Designing a minibinder for a Flavobacterium DUF1016 protein

The binder covers a largely helical surface, with hydrophobic side chains bordered by glutamates, on a DUF1016 N-terminal domain-containing protein from Flavobacterium. It has 73 residues in three helices, and the second supplies most of the starting contacts.

Target sequence, possibly a single domain of the protein: MEIQGGNNYLQAVQQIKTAILRSRYEAAALANKELLKLYFGIGQYVSFHSRNKNWGKGAIDSISSLLQQELHGLRGFSATNIKNMRLFYEGWEFMQPFLIDEKEPLFYFSEEELSRQLPTAELNNLNRQLVTGDLNDDFVIRQLPTDELQNEFLGLFLKNGFTHHIAILNNTENIEERIFYIQKTATEFWNNTTLKHPIARICNPCPQTKEKKQL

Starting binder: MKMSKEEREAFMRELEKDIAELRRLLASGELTREERFEFYRIFGRAMLVWVKLGEKEELRELREMYRIFKRIQ

In silico complex, binder last:
């Protein structure tokens, strides 16, 4: 309890400031989450059509130009960035169960492509049975450590911007490195949110300076 | 806090369960769409647990299973 006869305006300002910052953070996080899901879905679509030779050479360039004609002021859909969306999907393919909503898919495929449609509904039935089985175990009933690990990782994944994901993918060759860098952003973000080392530094591989000791 | 011996053993058991399930899925030779999604889900979980443990033998096995999975698609 504060001993000072504090200024009530300062306490009110602190509470209001906290609410404003929390609200801005949540809005930004929600916007980033939706952007990543959009780019993952576009990446899946582009990967399917470009890799299976459904599209001719220069198709992504043409799609980029036509999108910008159709949606005036559209940003972030250069041919290069559309190729990055493909890389994002291809580099994180195993995240499909968490990034694609079976009930509201962004893209529908032809009947011929139904085998490539997301079978999440049937996986949800399997998951329901697994949850029921957990109720019979003598272990911790509330949650399994791996469930917490997955939720924590997904949260970190969705807090990283698209540019950070692309930087990781371009500078790693295997999945464990990519996971490591995503998890490291939690540590570096925590250590640098009020310090001099922004998150963008984490995505630049191989900083030349040795890690400083904890402050 | 350091991972206790008991915590490490618990993560090892979960990793072994995930690896066994991944092997079972691959044993069919060709996977249905549902089995592909289940493989992705379990594989992702196993890799997250592996990062906690750092055991080289299990990583080698996970990589090999993923390589096989990608080839049979």
């Amino acid at each position: 309890m504060e001993i000072q006869g504090g200024n009530n305006y300062l306490q009110a300002v602190q509470q209001i400031k906290t609410a404003i910052l929390r609200s801005r953070y949540e809005a930004a996080a929600l916007a980033n989450k939706e952007l990543l899901k959009l780019y993952f879905g576009i990446g899946q679509y582009v990967s399917f059509h470009s890799r299976n030779k459904n599209w001719g050479k220069g198709a992504i360039d043409s799609i980029s130009s036509l999108l910008q004609q159709e949606l005036h002021g559209l940003r972030g859909f250069s041919a290069t960035n559309i190729k990055n969306m493909r890389l994002f999907y291809e580099g994180w393919e195993f995240m499909q169960p968490f990034l694609i909503d079976e009930k509201e898919p962004l893209f529908y495929f032809s009947e011929e492509e139904l085998s490539r449609q997301l079978p999440t509904a049937e996986l949800n039935n399997l998951n329901r049975q697994l949850v029921t089985g957990d109720l019979n175990d003598d272990f911790v009933i509330r949650q399994l450590p791996t469930d917490e690990l997955q939720n924590e990782f997904l949260g970190l994944f969705l807090k990283n911007g698209f540019t950070h994901h692309i930087a990781i993918l371009n500078n790693t060759e295997n999945i464990e490195e990519r996971i490591f860098y995503i998890q490291k952003t939690a540590t570096e973000f925590w250590n640098n949110t009020t310090l001099k080392h922004p998150i963008a530094r984490i995505c630049n591989p191989c900083p030349q300076t040795k890690e400083k000791k904890q402050l | 806090m350091k991972m206790s011996k008991e915590e490490r053993e618990a993560f090892m058991r979960e990793l072994e369960k995930d690896i066994a399930e991944l092997r079972r899925l691959l044993a069919s030779g060709e996977l249905t769409r549902e089995e592909r999604f289940e493989f992705y889900r379990i594989f992702g979980r196993a890799m997250l647990v592996w990062v906690k443990l750092g055991e080289k033998e299990e990583l080698r096995e996970l990589r090999e299973m993923y390589r096989i999975f990608k080839r049979i698609q």

All structures, and all verdicts on whether binding rises, falls or holds, are computed rather than measured. Each candidate mutates the template, the best binder so far.

1. Binder Glu14, Glu38, Lys52 and Tyr66 rest on target Thr146, Leu126, Leu149 and Ile175, respectively. Claim: E14I/E38D/K52V/Y66K is a better predicted binder than the template. Agree or disagree? Result: Disagree; it is predicted to bind far worse. No reliable pose emerges. Shorter side chains at 38 and 52 may miss their leucines, but the mutations cannot be judged separately.

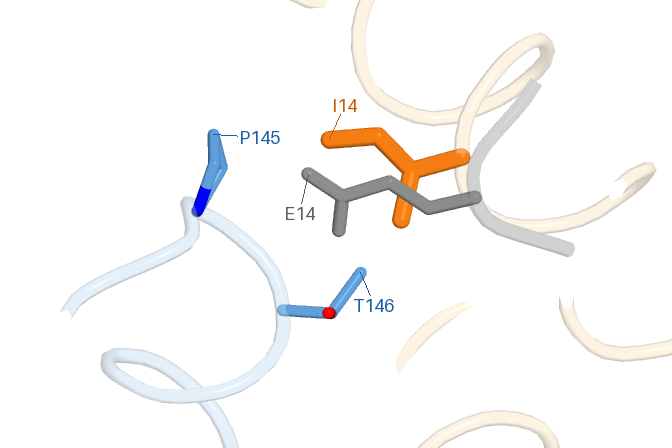
E14I near target Pro145 and Thr146, with the old side chain gray, the new one orange and target residues blue. Dashes in these pictures mark polar contacts in a single prediction; the text follows the consensus of the predictions, so the two can differ.

2. Binder Glu14 touches target Thr146, Glu16 has no steady partner, Arg33 meets Leu114 and Ser115, and Phe37 lies against Gln96, Pro97, Leu118 and Leu123. Predict the consequence of E14L/E16I/R33F/F37Y for target engagement. Result: Stronger engagement is predicted, and this becomes the template. The binder shifts, placing Leu14 on target Ile141 and Leu144, Phe33 on Leu114, and Tyr37 on Pro97 and Glu102; Ile16 hardly participates. Leucine plausibly suits its hydrophobic neighbors, though its contribution is not isolated.

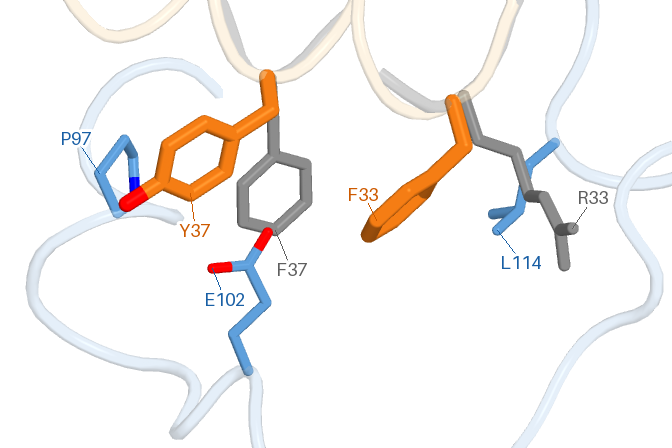
R33F/F37Y near target Pro97, Glu102 and Leu114, with the old binder overlaid on the new pose.

3. Binder Leu31, in a loop, shares a backbone hydrogen bond with target Arg116, while Leu48 on helix 2 contacts Leu149, Gln150 and Phe153. Only predicted improvements fit the budget. Does L31V/L48Q qualify? Result: It doesn't; predicted binding drops sharply. Val31 loses the bond, and Gln48 keeps only target Phe153. A polar amide probably fits this hydrophobic patch poorly, although the loop mutation may also matter.

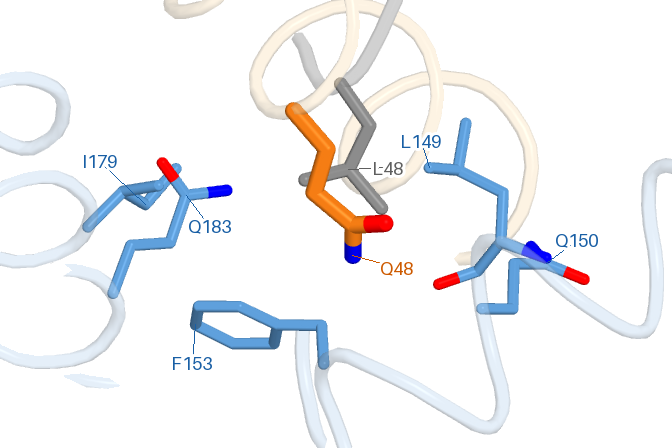
L48Q with target Leu149, Gln150 and Phe153.

4. Binder Phe11 touches target Leu144 and Pro145; Tyr40 hydrogen-bonds to Glu93 and lies along Phe94, Gln96 and Pro97. Should we expect F11Y/Y40K to boost binding? Result: Yes, a boost is predicted, and both mutations carry forward. Tyr11 keeps target Leu144. Lys40 still lies on Phe94 and Pro97, forms a salt bridge with Glu93 and hydrogen-bonds to Gln96. Lysine may suit this spot by combining a nonpolar stem with a positive tip.

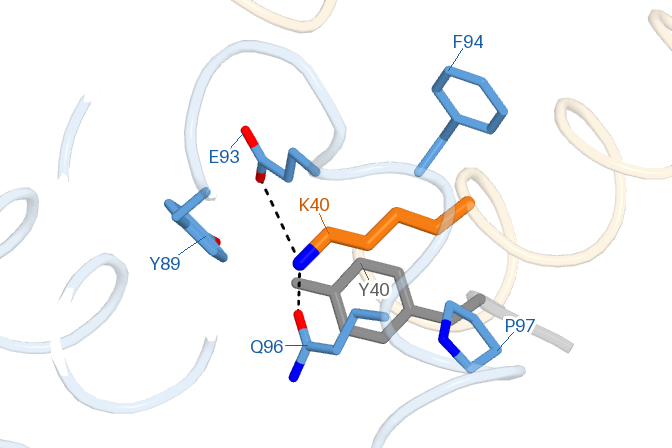
Y40K with target Glu93, Phe94, Gln96 and Pro97.

5. Binder Arg45 leans on target Thr146, whereas Glu35, Glu38 and Gly54 lack steady partners. Weaker or stronger in prediction: the binder with E35D/E38R/R45Y/G54P? Result: Much weaker in the model, with no dependable pose. Tyrosine may fit badly at 45, or proline may distort the loop after helix 2.

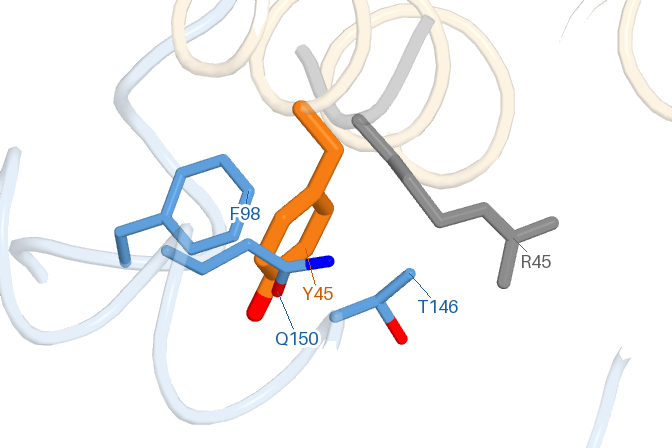
R45Y near target Phe98, Thr146 and Gln150, overlaid on the template's pose.

6. Binder Glu38 is free, Phe43 contacts target Phe94 and Ile175, Arg45 touches Thr146, and Leu48 sits among Leu149, Gln150, Phe153 and Ile179. Compared with the template, does E38G/F43M/R45K/L48K improve predicted binding? Result: No, predicted binding declines steeply, and the binder cannot be placed with confidence. Burying a charge at 48 is a plausible cause, though removing the ring at 43 could contribute.

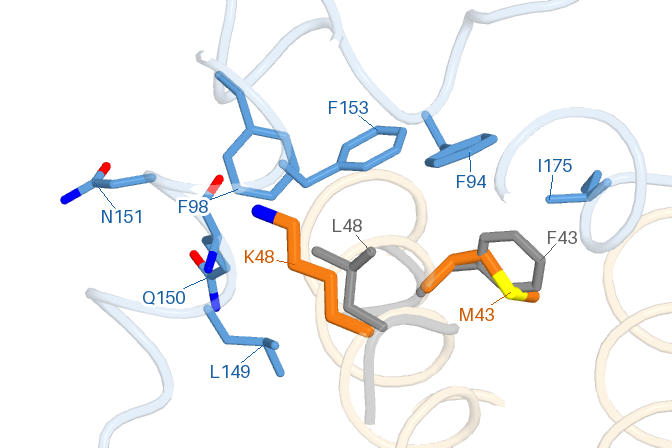
F43M/L48K near target Phe94, Leu149, Phe153 and Ile175, overlaid on the template's pose.

7. Binder Leu14 contacts target Ile141 and Leu144, and Tyr37 contacts Pro97 and Glu102; Leu53 and Glu55 are unengaged. Claim: L14F/Y37F/L53E/E55F is a better predicted binder. Agree or disagree? Result: Disagree; it is predicted to bind worse. Phe37 keeps the same partners, while Phe55 reaches target Lys210 and Lys213, and Glu53 grazes Lys210. Phe14 trades Ile141 for Pro145 and Thr146, and binder Ala10 and Tyr11 leave Leu144, suggesting that the ring displaces helix 1.

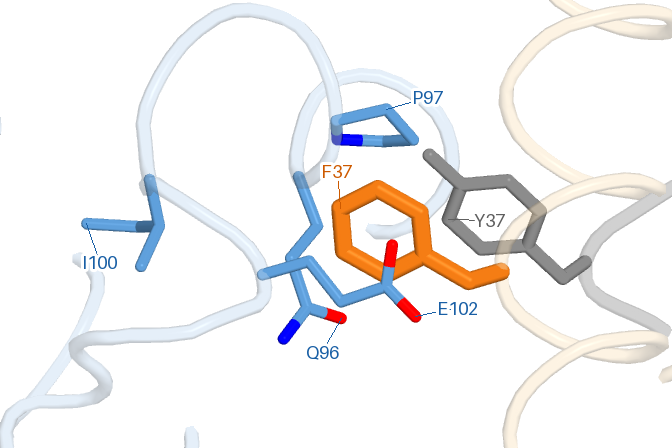
Y37F with target Gln96, Pro97, Ile100 and Glu102.

8. Binder Glu34 only brushes target Gln117, and Glu38 has no lasting contact. Predict the consequence of E34Q/E38R for engagement. Result: Essentially no change is predicted, so the template stays. Gln34 skims target Glu102 and Arg38 finds no partner. Added positive charge seems to achieve little without an acid to pair with.

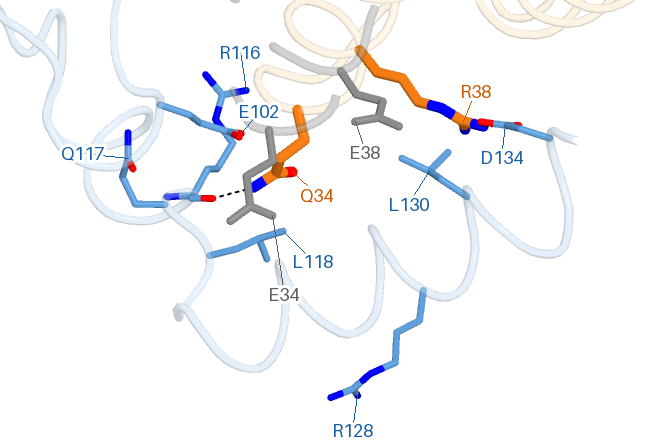
E34Q/E38R near target Glu102, Arg116 and Gln117.

9. Binder Lys17 forms a salt bridge with target Asp138, while Phe33 now just grazes Glu102 and Gln117. With a budget only for predicted gains, does K17R/F33R qualify? Result: It doesn't; predicted binding is flat. Arg17 switches to target Asp137 and touches Leu135. Arg33 hydrogen-bonds to the Phe109 backbone and lies against Glu111 and Leu114. The contacts do not explain why these additions bring no benefit.

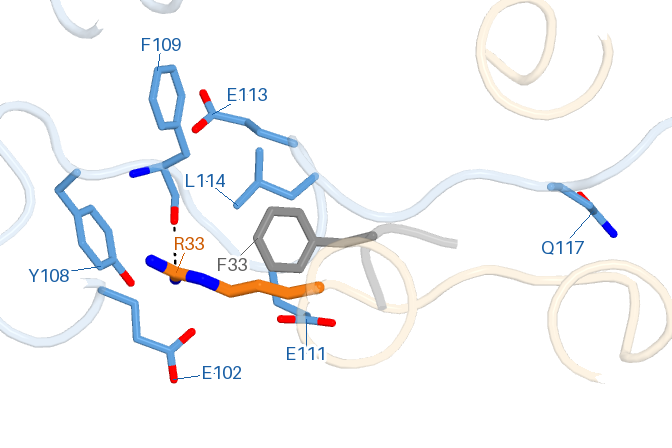
F33R with target Phe109, Glu111 and Leu114.

10. On helix 1, binder Leu14 rests on target Ile141 and Leu144, while Arg24 has no steady partner. Should we expect L14H/R24P to boost binding? Result: No, expect a large decline. Neither new residue holds a contact, and binder Lys17 loses its bridge to target Asp138. Histidine probably replaces leucine's hydrophobic packing poorly, and proline may disrupt the helix.

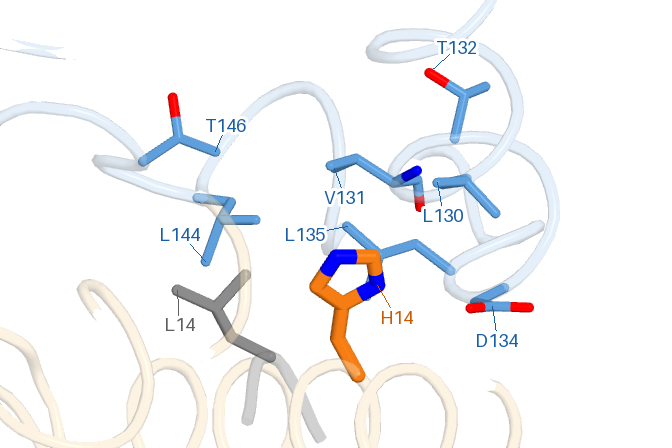
L14H near target Leu135, Leu144 and Thr146.

11. Binder Tyr37 contacts target Pro97 and Glu102. Phe33 skims Glu102 and Gln117, Gly44 skims Phe94 and Phe98, and Val51 scarcely reaches Ile179. Weaker or stronger in prediction: the binder with F33R/Y37R/G44L/V51M? Result: Stronger in the model, making this the template. Arg33 and Arg37 form salt bridges with target Glu111 and Glu102 and hydrogen-bond to the backbones of Phe109 and Pro97. Leu44 nestles among Phe94, Met95, Phe98 and Phe153, and Met51 reaches Glu176, Ile179 and Phe180. Filled hydrophobic space and paired charges may both help, but F33R brought no predicted gain in candidate 9, so it seems unlikely to suffice.

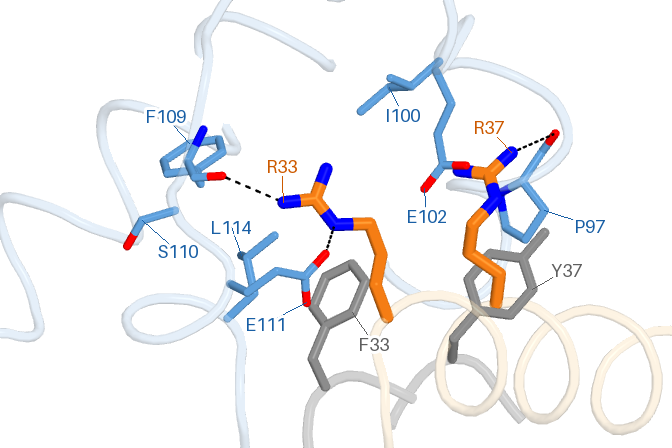
F33R/Y37R with target Pro97, Glu102, Phe109 and Glu111.

12. Binder Arg36 hydrogen-bonds to the backbone of target Leu114 and touches Arg116; Trp50 lies on Glu176. Does R36V/W50A improve predicted binding over the template? Result: No, predicted binding is on a par, and neither mutation is kept. Val36 touches target Ser115, and Ala50 has no steady contact. Both large side chains appear dispensable, though a restored bridge from binder Lys17 to target Asp138 may compensate.

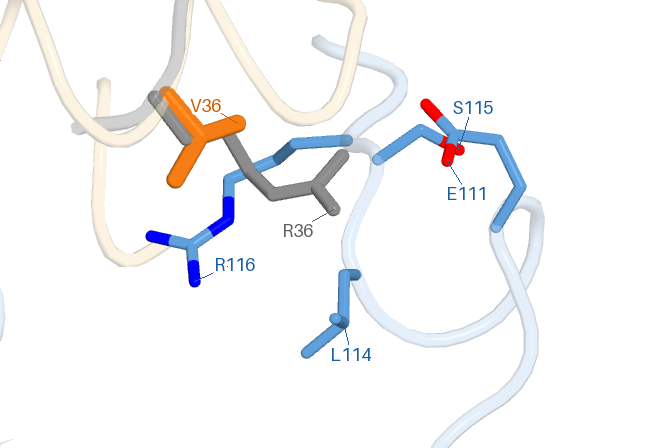
R36V with target Leu114, Ser115 and Arg116.

13. Binder Lys52 rests on target Leu149, and Phe69 on helix 3 makes a backbone hydrogen bond with Arg116. Claim: K52R/F69A is a better predicted binder. Agree or disagree? Result: Disagree; it is predicted to bind worse. Arg52 hardly reaches target Leu149, Ala69 loses contact, and binder Lys70 no longer bridges to Glu93. Lysine's stem may fit better at 52, or the Phe69 ring may help position helix 3.

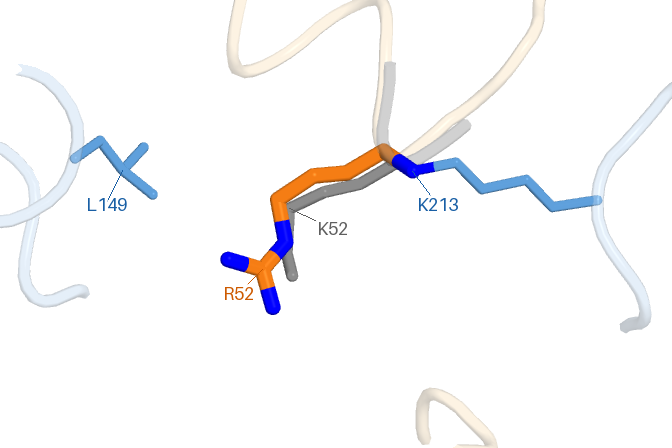
K52R with target Leu149 and Lys213.

14. Binder Leu59 touches target Glu176, Tyr66 contacts Phe94 and Ile175, Ile68 grazes Glu122 and Leu126, and Lys70 bonds with Glu90, Glu93 and Arg116. Predict the consequence of L59V/Y66M/I68P/K70E for engagement. Result: Weaker engagement is predicted. Val59 disengages and Met66 keeps only target Ile175, although Pro68 gains packing against Pro119, Glu122 and Leu126. Glu70 loses the Glu93 salt bridge and approaches Glu176. Repulsion and a proline within helix 3 are both plausible costs.

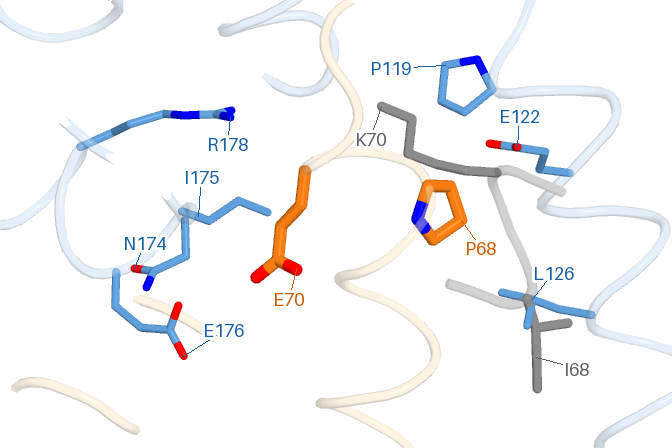
I68P/K70E near target Pro119, Glu122, Leu126 and Glu176, with the old binder overlaid on the new pose.

15. Binder Lys17 and Lys40 bridge to target Asp137 and Glu93, Leu48 contacts Leu149, Gln150 and Phe153, and Lys52 touches Leu149. Does K17W/K40V/L48F/K52I qualify for a budget limited to predicted gains? Result: It doesn't; predicted binding falls heavily. Trp17 meets target Gly133 and Leu135, Val40 sits on Phe94, Pro97 and Phe98, and Phe48 adds Ile179 and Gln183, but Ile52 disengages. The added packing apparently cannot offset the lost salt bridges and helix 1 slipping away from Ile141.

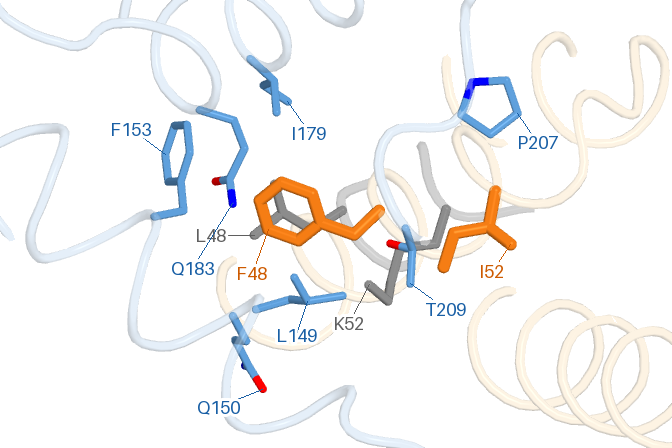
L48F/K52I with target Leu149, Phe153, Ile179 and Gln183.

16. Binder Arg13 engages target Asp138 and Ile141, Leu44 sits among Phe94, Met95, Phe98 and Phe153, Lys52 touches Leu149, and Gln73 touches Pro119. Should we expect R13K/L44P/K52A/Q73K to boost binding? Result: No, expect a severe decline; no trustworthy pose is found. Proline at 44 is the leading suspect, since it could both kink helix 2 and leave the hydrophobic pocket underfilled.

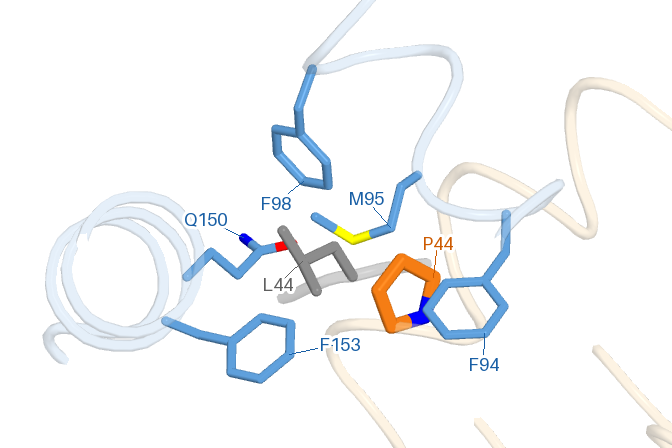
L44P with target Phe94, Met95, Phe98 and Phe153.

17. Binder Tyr11 touches target Leu144, Ala27 grazes Leu123 and Asn127, Gly29 shares a backbone bond with Leu118, and Arg36 engages Leu114 and Arg116. Weaker or stronger in prediction: the binder with Y11F/A27G/G29A/R36Y? Result: Neither in the model, so the template stays. Phe11 adds target Leu149, Gly27 and Ala29 skim Asn124, and Tyr36 bonds to Glu93 while touching Leu118 and Pro119. Helix 3 and the tail lose salt bridges to Glu93 and Glu122, so gains and losses may cancel.

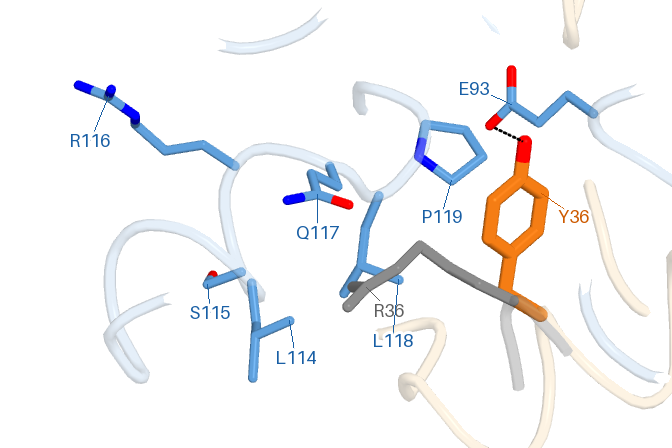
R36Y with target Glu93, Leu118 and Pro119.

18. Binder Ile16 has no steady partner, and Ala20 only brushes target Leu130 and Leu135. Does I16Q/A20I improve predicted binding over the template? Result: No, predicted binding is about level. Gln16 remains free and Ile20 grazes target Val131 and Thr132. Both positions seem too peripheral to matter much.

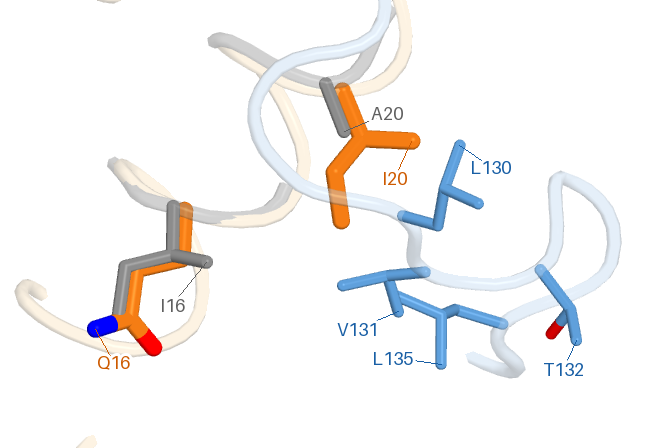
I16Q/A20I near target Leu130, Val131, Thr132 and Leu135.

The overall best is candidate 11, which has a confidently modelled interface and is predicted to bind far better than the start. Its net mutations are F11Y/E14L/E16I/F37R/Y40K/G44L/V51M, position 33 having returned to arginine.

Final binder: MKMSKEEREAYMRLLIKDIAELRRLLASGELTREERREFKRIFLRAMLVWMKLGEKEELRELREMYRIFKRIQ

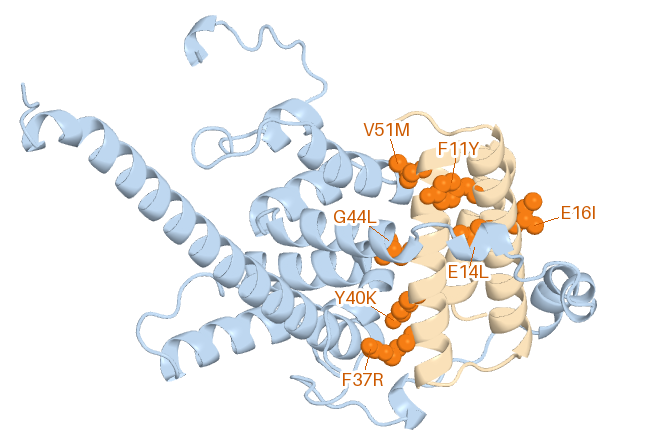
The final complex, with the target pale blue, the binder pale orange and side chains that differ from the start as orange spheres.

What does this target want? Because mutations came in groups, single-position preferences are inferences. The predictions favor a hydrophobic face on binder helix 2, with Phe43, Leu44, Met47, Leu48 and Met51 covering target Phe94, Phe98, Leu149, Phe153, Ile175 and Ile179. On helix 1 they favor Leu14 against target Ile141 and Leu144.

Around this core, they favor long, basic binder side chains facing target acids: Arg33 with Glu111, Arg37 with Glu102, Lys40 and Lys70 with Glu93, and Arg13 and Lys17 with Asp138 and Asp137. Binder positions 16, 20, 34, 36, 38 and 50 appear more tolerant. The predictions disfavor candidates with prolines inside helices, polar, charged or aromatic replacements for Leu48, rings at 14, an acid at 70, or any tested substitute for Lys52.